Researcher: The target is an RNA polymerase sigma-70 region 2 domain-containing protein from Exiguobacterium: MRTDTELFKQIELKNKQALEALYDRYEKSLYLFLTRMLNDENRVQLTLRQIFQDVWTSPNQYPSIHGYLIKAVKQVRSQREPIH

The starting antibody Fv has heavy (HC) and light (LC) chains, each numbered sequentially: VH: QVQLVQSGAEVKKPGSSVKVSCKASGYNFLYYIISWVRQAPGQGLEYLGIINLFIDDINYNEKFKGRVTITADKSTSTAYMELSSLRSEDTAVYYCAREPGFFRRLRKVQDVWGQGTMVTVSS VL: DVVMTQSPLSLPVTLGQPASISCRSSQSVVDDDGNNYLYWFQQRPGQSPRRLIYKASNRVSGVPDRFSGSGSGTDFTLKISRVEAEDVGVYYCMQSFTNSYTFGQGTKLEIK

A model of the two together, with the target as the first chain:
């Protein structure tokens, strides 16, 4: 089993399987957390997409998925109006 | 319901290009992969390429390198496939298909195929 | 490109009997976590293809339980426990391990 550090290194090399493995590792916990926090399925799905897009485009920005989660949550909470 | 509606049949001359559209409806366009697959008369299936709308990434079958361009218009939920420098062996039915989403929960969801677009290349 | 080789290419089967289709890849399609990027598709006469099995052994929703997939690495098998008339068509394996997805040649299943 690859470590999170190994997965992030492989994502830097644009290994799509590494991104899928990272998603498989964290999707359920992220989904449950975001559902409790946002209580809006559209916002949850948009936030999950943003997290993994950020990992894919900028895998060096944070050392773990946690940083990407915090960033994405801050962006969603700063919106003035809810998404339909 | 979930639908992929493709543009109509085309007859093309060798050396020209064709652009096939694939309009998606009934689901969240950004969470799935759209693949392009062709089937020559009486032959098997062949991928042309894919667009992963979840991560905004496009990959092409090496066989078609340089001849295939895949794009999407997110505002109209429409994917496009353009094949250039057409040859008679490119005569085929071209399909777009919505493959399972990136999310684990969506991987068991039935794939959805467009109706197919017949492209005939003849002089 | 990863070459996917199916056998047999033609499979006449008596109604109600089992059928087995083999697929071999020219390189491993399993990742370091044990995921097999191998899929099975069915194409009935005159219809678009549809996915039956994802990640080697998992049935897509709505696929009858008489269909099962097995194997790992380079050798994979699709089994139909009891062939029905509606199962006539061409079956394809496909790999998505590399970014250049490839299909096998297809196996034409016919009722004898």
């Amino acid at each position: 089993m690859r470590t999170d550090t190994e997965l992030f290194k492989q994502i830097e090399l644009k290994n799509k399987q590494a991104l899928e493995a990272l998603y498989d590792r964290y999707e359920k916990s992220l989904y449950l957390f975001l559902t409790r926090m946002l209580n809006d399925e559209n916002r949850v799905q948009l936030t999950l997409r943003q997290i993994f897009q950020d990992v894919w485009t900028s895998p060096n920005q944070y050392p773990s998925i946690h940083g990407y989660l915090i960033k994405a949550v801050k962006q969603v909470r700063s919106q003035r109006e809810p998404i339909h | 319901q979930v639908q992929l509606v493709q543009s109509g049949a085309e007859v093309k001359k060798p050396g020209s290009s064709v652009k096939v559209s694939c309009k998606a409806s009934g689901y969240n366009f950004l969470y799935y992969i759209i693949s392009w697959v062709r089937q020559a008369p009486g032959q098997g299936l062949e991928y042309l390429g894919i667009i992963n709308l979840f991560i905004d990434d496009i990959n092409y079958n090496e066989k078609f390198k340089g001849r295939v361009t895949i794009t999407a218009d997110k505002s109209t939920s429409t994917a496009y496939m353009e094949l250039s420098s057409l040859r008679s062996e490119d005569t085929a039915v071209y399909y777009c298909a919505r493959e399972p989403g990136f999310f684990r929960r969506l991987r068991k969801v039935q794939d959805v195929w467009g109706q197919g677009t017949m492209v005939t290349v003849s002089s | 490109d990863v070459v996917m080789t199916q056998s047999p290419l033609s499979l006449p089967v008596t109604l109600g009997q089992p059928a087995s289709i083999s697929c071999r890849s020219s390189q491993s399609v399993v990742d370091d976590d044990g995921n097999n990027y191998l899929y099975w598709f069915q194409q009935r006469p005159g219809q678009s293809p549809r996915r039956l099995i994802y990640k080697a052994s998992n049935r897509v929703s709505g696929v009858p339980d008489r269909f099962s997939g097995s194997g790992s690495g380079t050798d994979f098998t699709l089994k139909i426990s009891r062939v029905e008339a509606e199962d006539v068509g061409v079956y394809y394996c496909m790999q998505s391990f590399t970014n250049s997805y490839t299909f096998g040649q297809g196996t034409k299943l016919e009722i004898k």

Modeller: All structures and binding changes discussed here are computed predictions, with no laboratory measurement behind them.

Researcher: HC Y31, in CDR-H1, rests against target R49. Is Y to L at position 31 harmful or helpful?

Modeller: Helpful, the prediction suggests, and this mutant becomes the working design. Leucine packs against target Q45 instead, and the backbone of HC F103 loses its hydrogen bond to target Y23. A smaller hydrophobic side chain may fit this helical surface more easily.

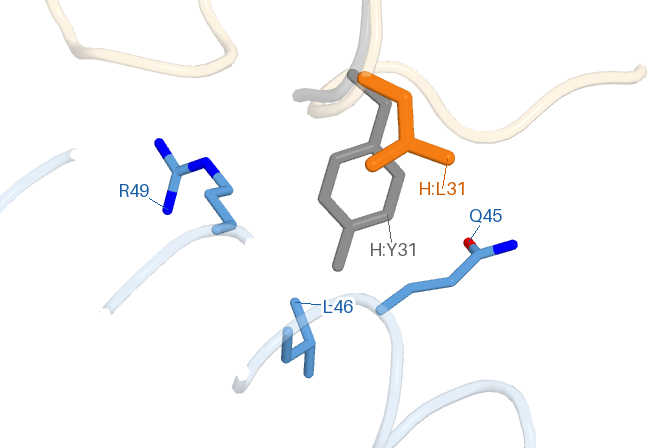
Y to L at HC position 31, with the old side chain gray, the new one orange, and target Q45, L46 and R49 blue. Only one of the repeated predictions is pictured each time, with dashes for its possible hydrogen bonds; the discussion ignores those that don't recur across predictions.

Researcher: With that leucine on target Q45, does L to G at HC position 31 reduce the binder's hold?

Modeller: Yes, the predicted hold is reduced, so leucine stays. Glycine makes no lasting contact with the target, probably because it has no side chain to pack with.

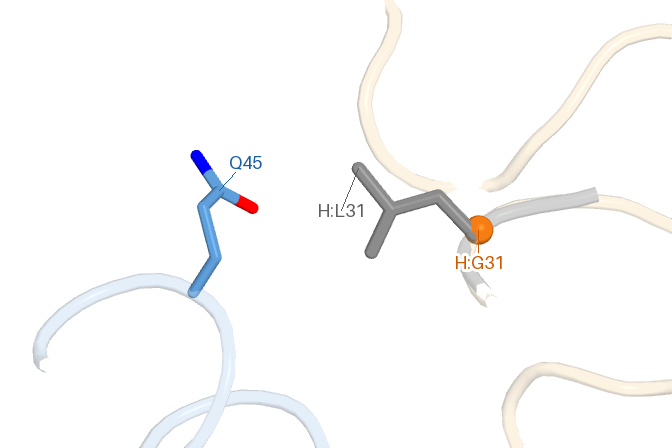
L to G at HC position 31, beside target Q45.

Researcher: In the same loop, HC N28 hydrogen-bonds to target Q45. Is the binder improved by N to T at position 28?

Modeller: It appears not; predicted binding hardly changes, and asparagine stays. Threonine only grazes Q45, which suggests the hydrogen bond contributes little.

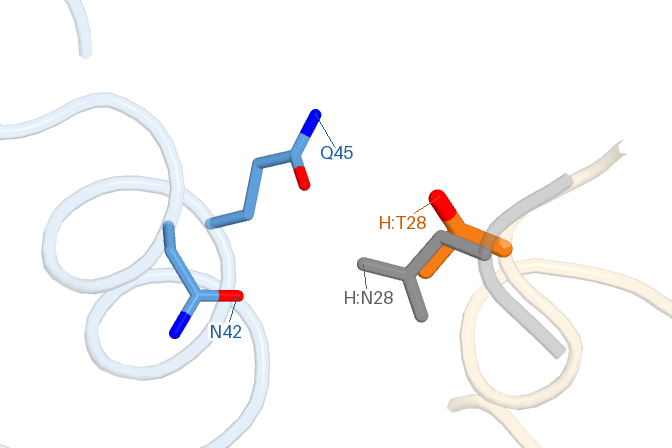
N to T at HC position 28, with target N42 and Q45.

Researcher: HC F54, in CDR-H2, lies against target Y23, R49 and F52, and its backbone hydrogen-bonds to R49. LC N35, in CDR-L1, has no regular target partner. How would F to Y at HC position 54, with N to K at LC position 35, change the interaction?

Modeller: They would be expected to strengthen it, and both join the working design. The tyrosine packs against target R49 and hydrogen-bonds to that residue's backbone, while its own backbone bonds to R49 and Q53. The lysine forms a salt bridge with target D24. Meanwhile, LC D31 trades its salt bridge to target R2 for packing against Q17. The added hydroxyl, the new charge pair or both could explain the gain.

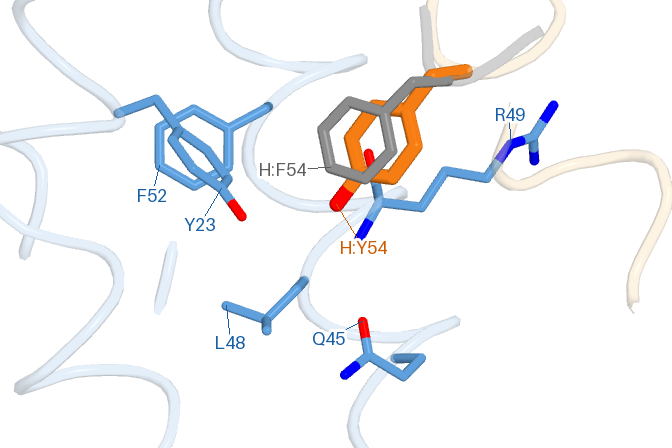
F to Y at HC position 54, among target Y23, Q45, L48, R49 and F52.

Researcher: Also in CDR-H2, the backbone of HC L53 hydrogen-bonds to target R49, and HC D57 forms a salt bridge with target K16. Is L to K at position 53, with D to G at position 57, harmful or helpful?

Modeller: Very harmful, by the prediction, so neither is kept. No reliable bound arrangement emerges. Adding a positive charge and removing a negative one plausibly suits R49 and K16 poorly, but the two effects cannot be separated.

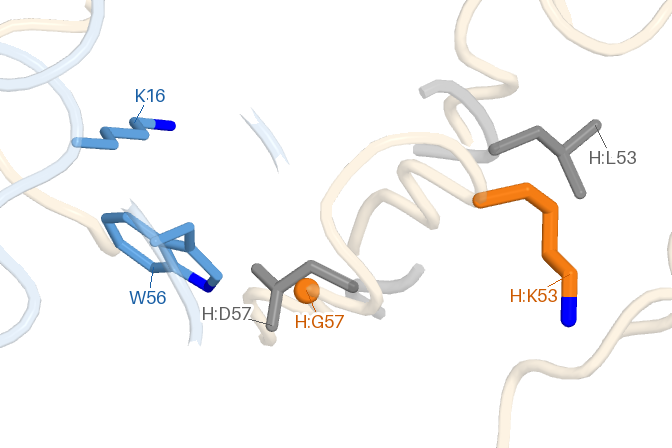
L to K at HC position 53 and D to G at HC position 57, with target K16 and W56.

Researcher: HC F102, in CDR-H3, sits against target L19 and E20. Does F to M at position 102 loosen the hold?

Modeller: Yes, the modelled hold is greatly reduced, and phenylalanine stays. The binder sits differently on the target, and methionine finds no stable contact. The flat, rigid ring may anchor the loop in a way a flexible chain cannot.

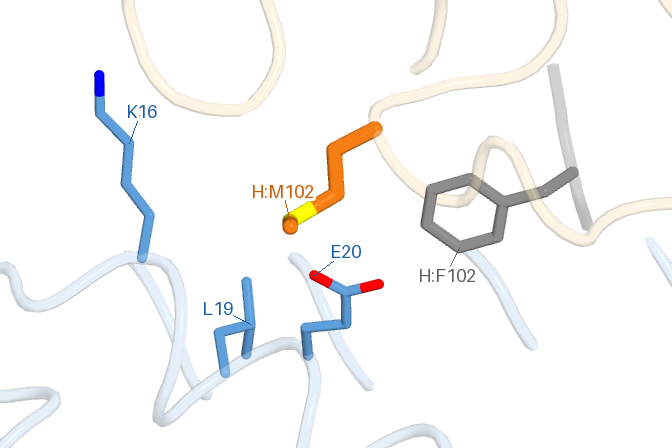
F to M at HC position 102, with the old binder overlaid on the new pose near target K16, L19 and E20.

Researcher: LC F97, in CDR-L3, meets target Q17 through packing and a hydrogen bond from its own backbone. Is the binder improved by F to L at position 97?

Modeller: It appears not; predicted binding worsens, so the replacement is dropped. Leucine makes both of the same contacts, which leaves the decline unexplained.

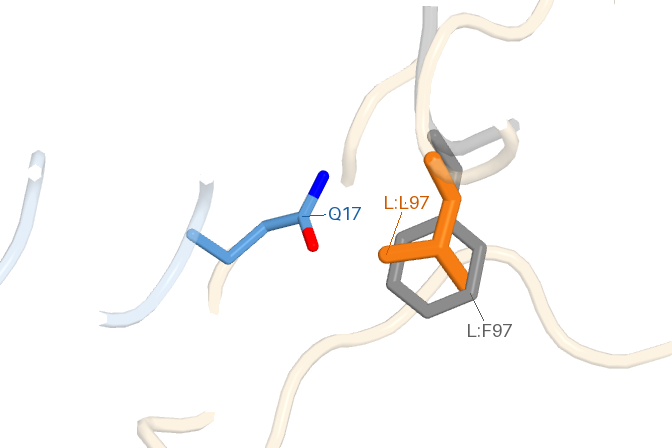
F to L at LC position 97, beside target Q17.

Researcher: HC Y54 leans on target R49 and has hydrogen bonds with R49 and Q53. How would Y to R at position 54 change the interaction?

Modeller: It would weaken it greatly, according to the prediction, so tyrosine stays. Arginine only brushes those two residues. Losing the ring and putting a positive charge beside R49 probably both hurt.

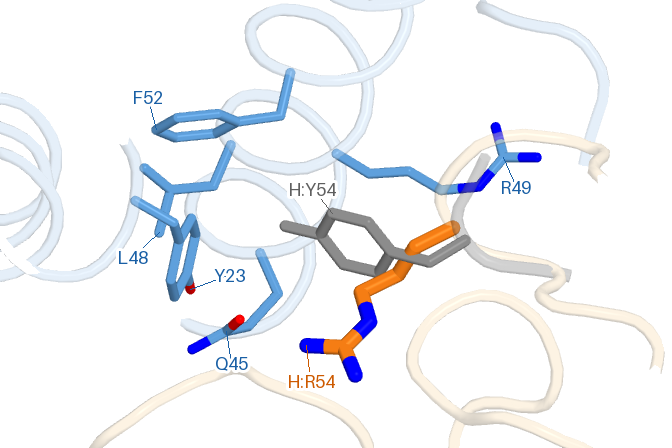
Y to R at HC position 54, among target Y23, Q45, L48, R49 and F52.

Researcher: LC N99, in CDR-L3, only just reaches target K16. Is N to S at position 99 harmful or helpful?

Modeller: Neither, as modelled, and the working design keeps asparagine. Serine has no consistent target contact, while LC D31 regains its salt bridge to target R2. So faint a touch on K16 presumably costs little to lose.

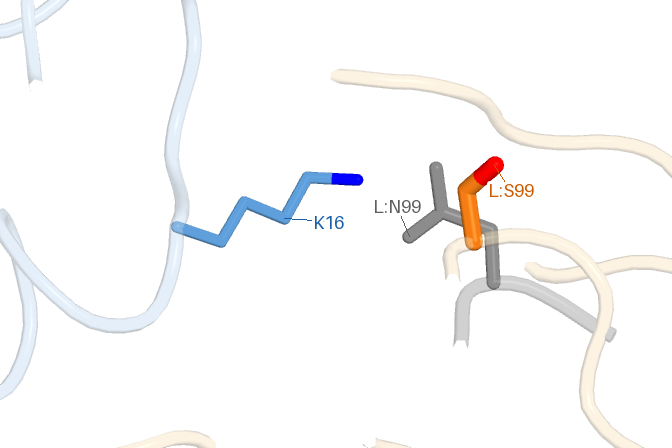
N to S at LC position 99, near target K16.

Researcher: HC I55, in CDR-H2, nestles against target L19 and W56. Does I to S at position 55 reduce the hold?

Modeller: Yes, the predicted hold falls sharply, so isoleucine stays. The mutant cannot be placed on the target with confidence. A small polar serine is probably unable to cover that hydrophobic patch.

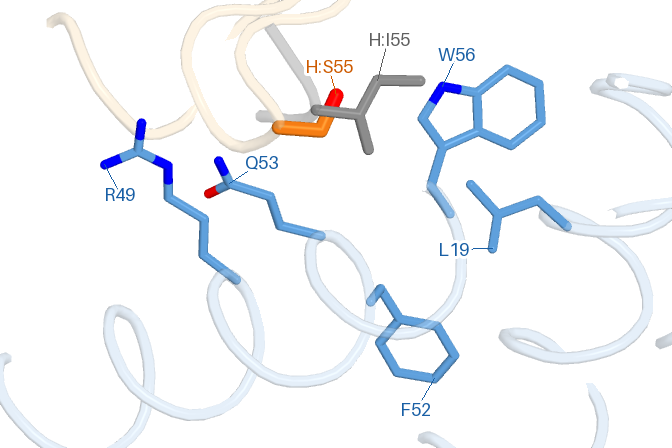
I to S at HC position 55, with target L19, R49, F52, Q53 and W56.

Researcher: HC R107, in CDR-H3, forms salt bridges with target E20 and D24. Is the binder improved by R to E at position 107?

Modeller: It appears so; predicted binding strengthens, and glutamate enters the working design. It gives up those bridges and sits near the like-charged E20, so its own contacts do not explain the gain. Elsewhere, LC N99 gains a hydrogen bond to target K16. Perhaps removing the bulky arginine lets the interface settle, since LC lysines also serve this acidic patch.

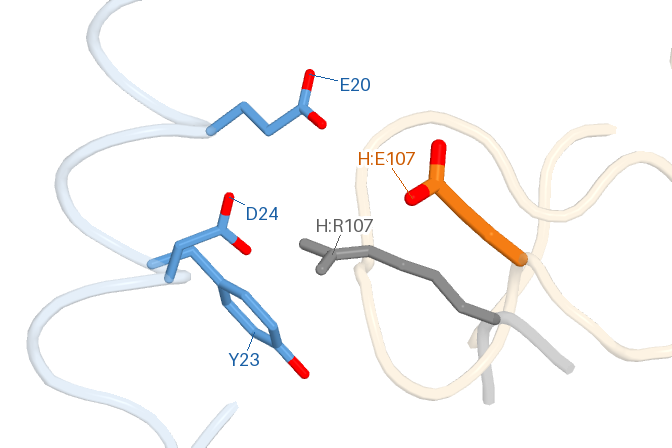
R to E at HC position 107, with target E20, Y23 and D24.

Researcher: HC L30, in CDR-H1, lies against target R49 and hydrogen-bonds to it through the binder's backbone. How would L to T at position 30 change the interaction?

Modeller: It would be expected to weaken it, so leucine stays. Both contacts survive and offer no clear explanation. Possibly the shorter, more polar threonine covers the arginine's hydrocarbon stem less well.

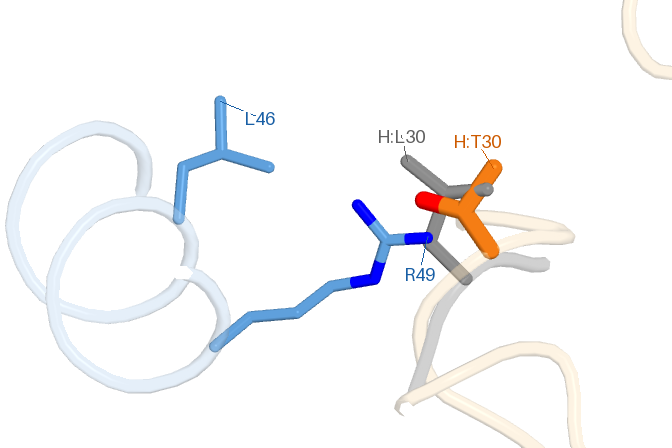
L to T at HC position 30, beside target L46 and R49.

Researcher: HC Y54 still packs against and hydrogen-bonds with target R49, and LC N99 now bonds to target K16. Is Y to I at HC position 54, with N to Q at LC position 99, harmful or helpful?

Modeller: Harmful, the prediction indicates, and neither is carried forward. Isoleucine keeps only its backbone's bond to R49, glutamine merely skims target K14 and K16, and HC R104 loses a salt bridge to target D24. Losing the tyrosine is a plausible cause, but so is losing the bond to K16, which was absent when serine proved tolerable at LC position 99.

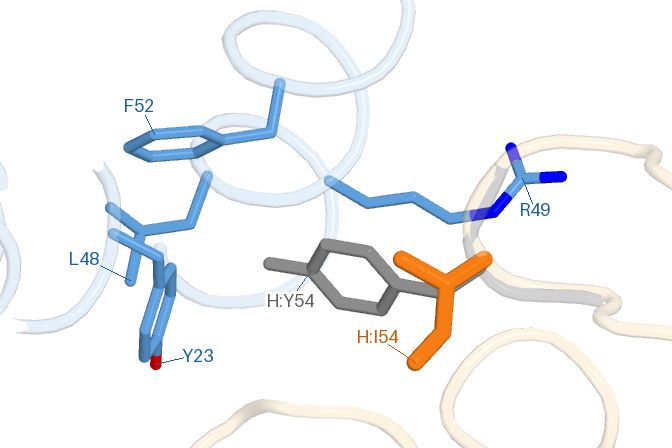
Y to I at HC position 54, with target Y23, L48, R49 and F52.

Researcher: HC D57 pairs its charge with target K16, while LC S96, in CDR-L3, lightly touches target Q17. Does D to E at HC position 57, with S to T at LC position 96, reduce the hold?

Modeller: No, the computed hold is about the same, and the working design is unchanged. Glutamate keeps the salt bridge and adds packing against target W56, while threonine stays at the fringe of Q17. Both replacements conserve the chemistry, which may be why the pair is tolerated.

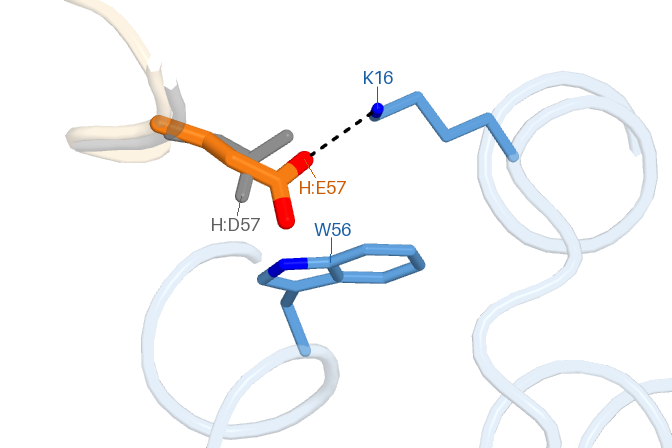
D to E at HC position 57, with target K16 and W56.

Researcher: HC E107 sits near the negative charge of target E20. Is the binder improved by E to N at position 107?

Modeller: It appears not; predicted binding is much the same, so glutamate stays. Asparagine makes no persistent target contact, and HC R104 gains a hydrogen bond to the backbone of target D24. Since a neutral residue does about as well, the earlier gain probably comes from removing arginine.

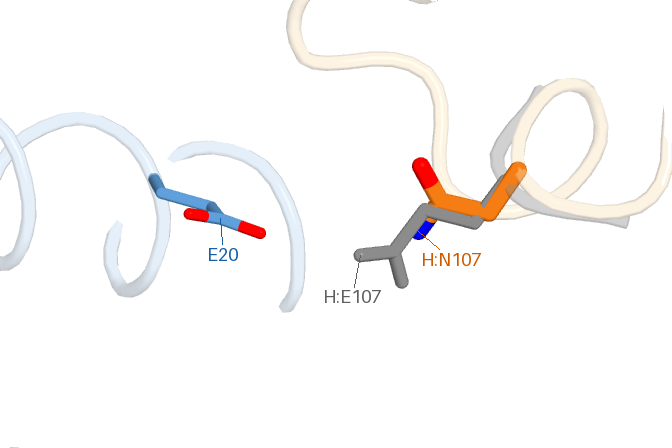
E to N at HC position 107, near target E20.

Researcher: Which design is best overall?

Modeller: The one combining Y to L at HC position 31, F to Y at HC position 54, R to E at HC position 107 and N to K at LC position 35. It is predicted to bind far better than the start, with a confidently modelled interface.

Its sequence is: VH: QVQLVQSGAEVKKPGSSVKVSCKASGYNFLLYIISWVRQAPGQGLEYLGIINLYIDDINYNEKFKGRVTITADKSTSTAYMELSSLRSEDTAVYYCAREPGFFRRLEKVQDVWGQGTMVTVSS VL: DVVMTQSPLSLPVTLGQPASISCRSSQSVVDDDGKNYLYWFQQRPGQSPRRLIYKASNRVSGVPDRFSGSGSGTDFTLKISRVEAEDVGVYYCMQSFTNSYTFGQGTKLEIK

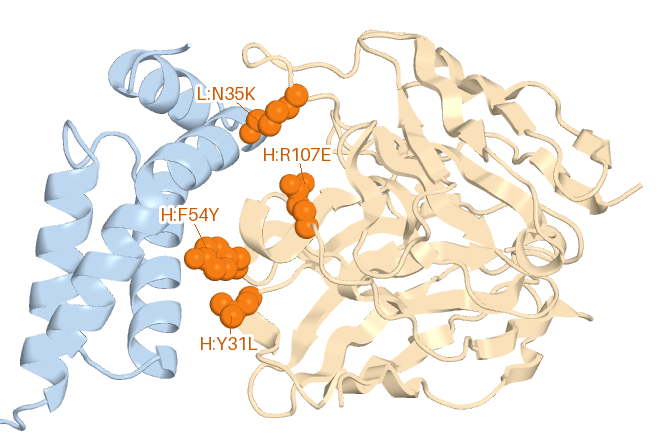
The whole final complex, with the target pale blue, the binder pale orange, and side chains that differ from the start as orange spheres.

Researcher: What does this target want from a binder?

Modeller: The predictions favor hydrophobic anchors on its helices: HC I55 against target L19 and W56, the ring of HC F102 against target L19, E20 and Y23, and an aromatic residue at HC position 54 against target R49. Leucines at HC positions 30 and 31 add support on target R49 and Q45, as does LC F97 on target Q17.

Around these, the favored design matches charges, although most pairs are not examined individually. Acidic HC D56 and D57 meet target R49 and K16, and LC D31 and D33 meet target R2. Basic LC K35 and K55 and HC R104 and R105 face the target's acidic run of E20, D24 and E27.

The predictions argue against shrinking the leucines, making HC position 55 polar, removing the rings at HC positions 54 and 102 or LC position 97, and making CDR-H2 more positive. They also favor glutamate or asparagine over arginine at HC position 107, despite the salt bridges that arginine offers.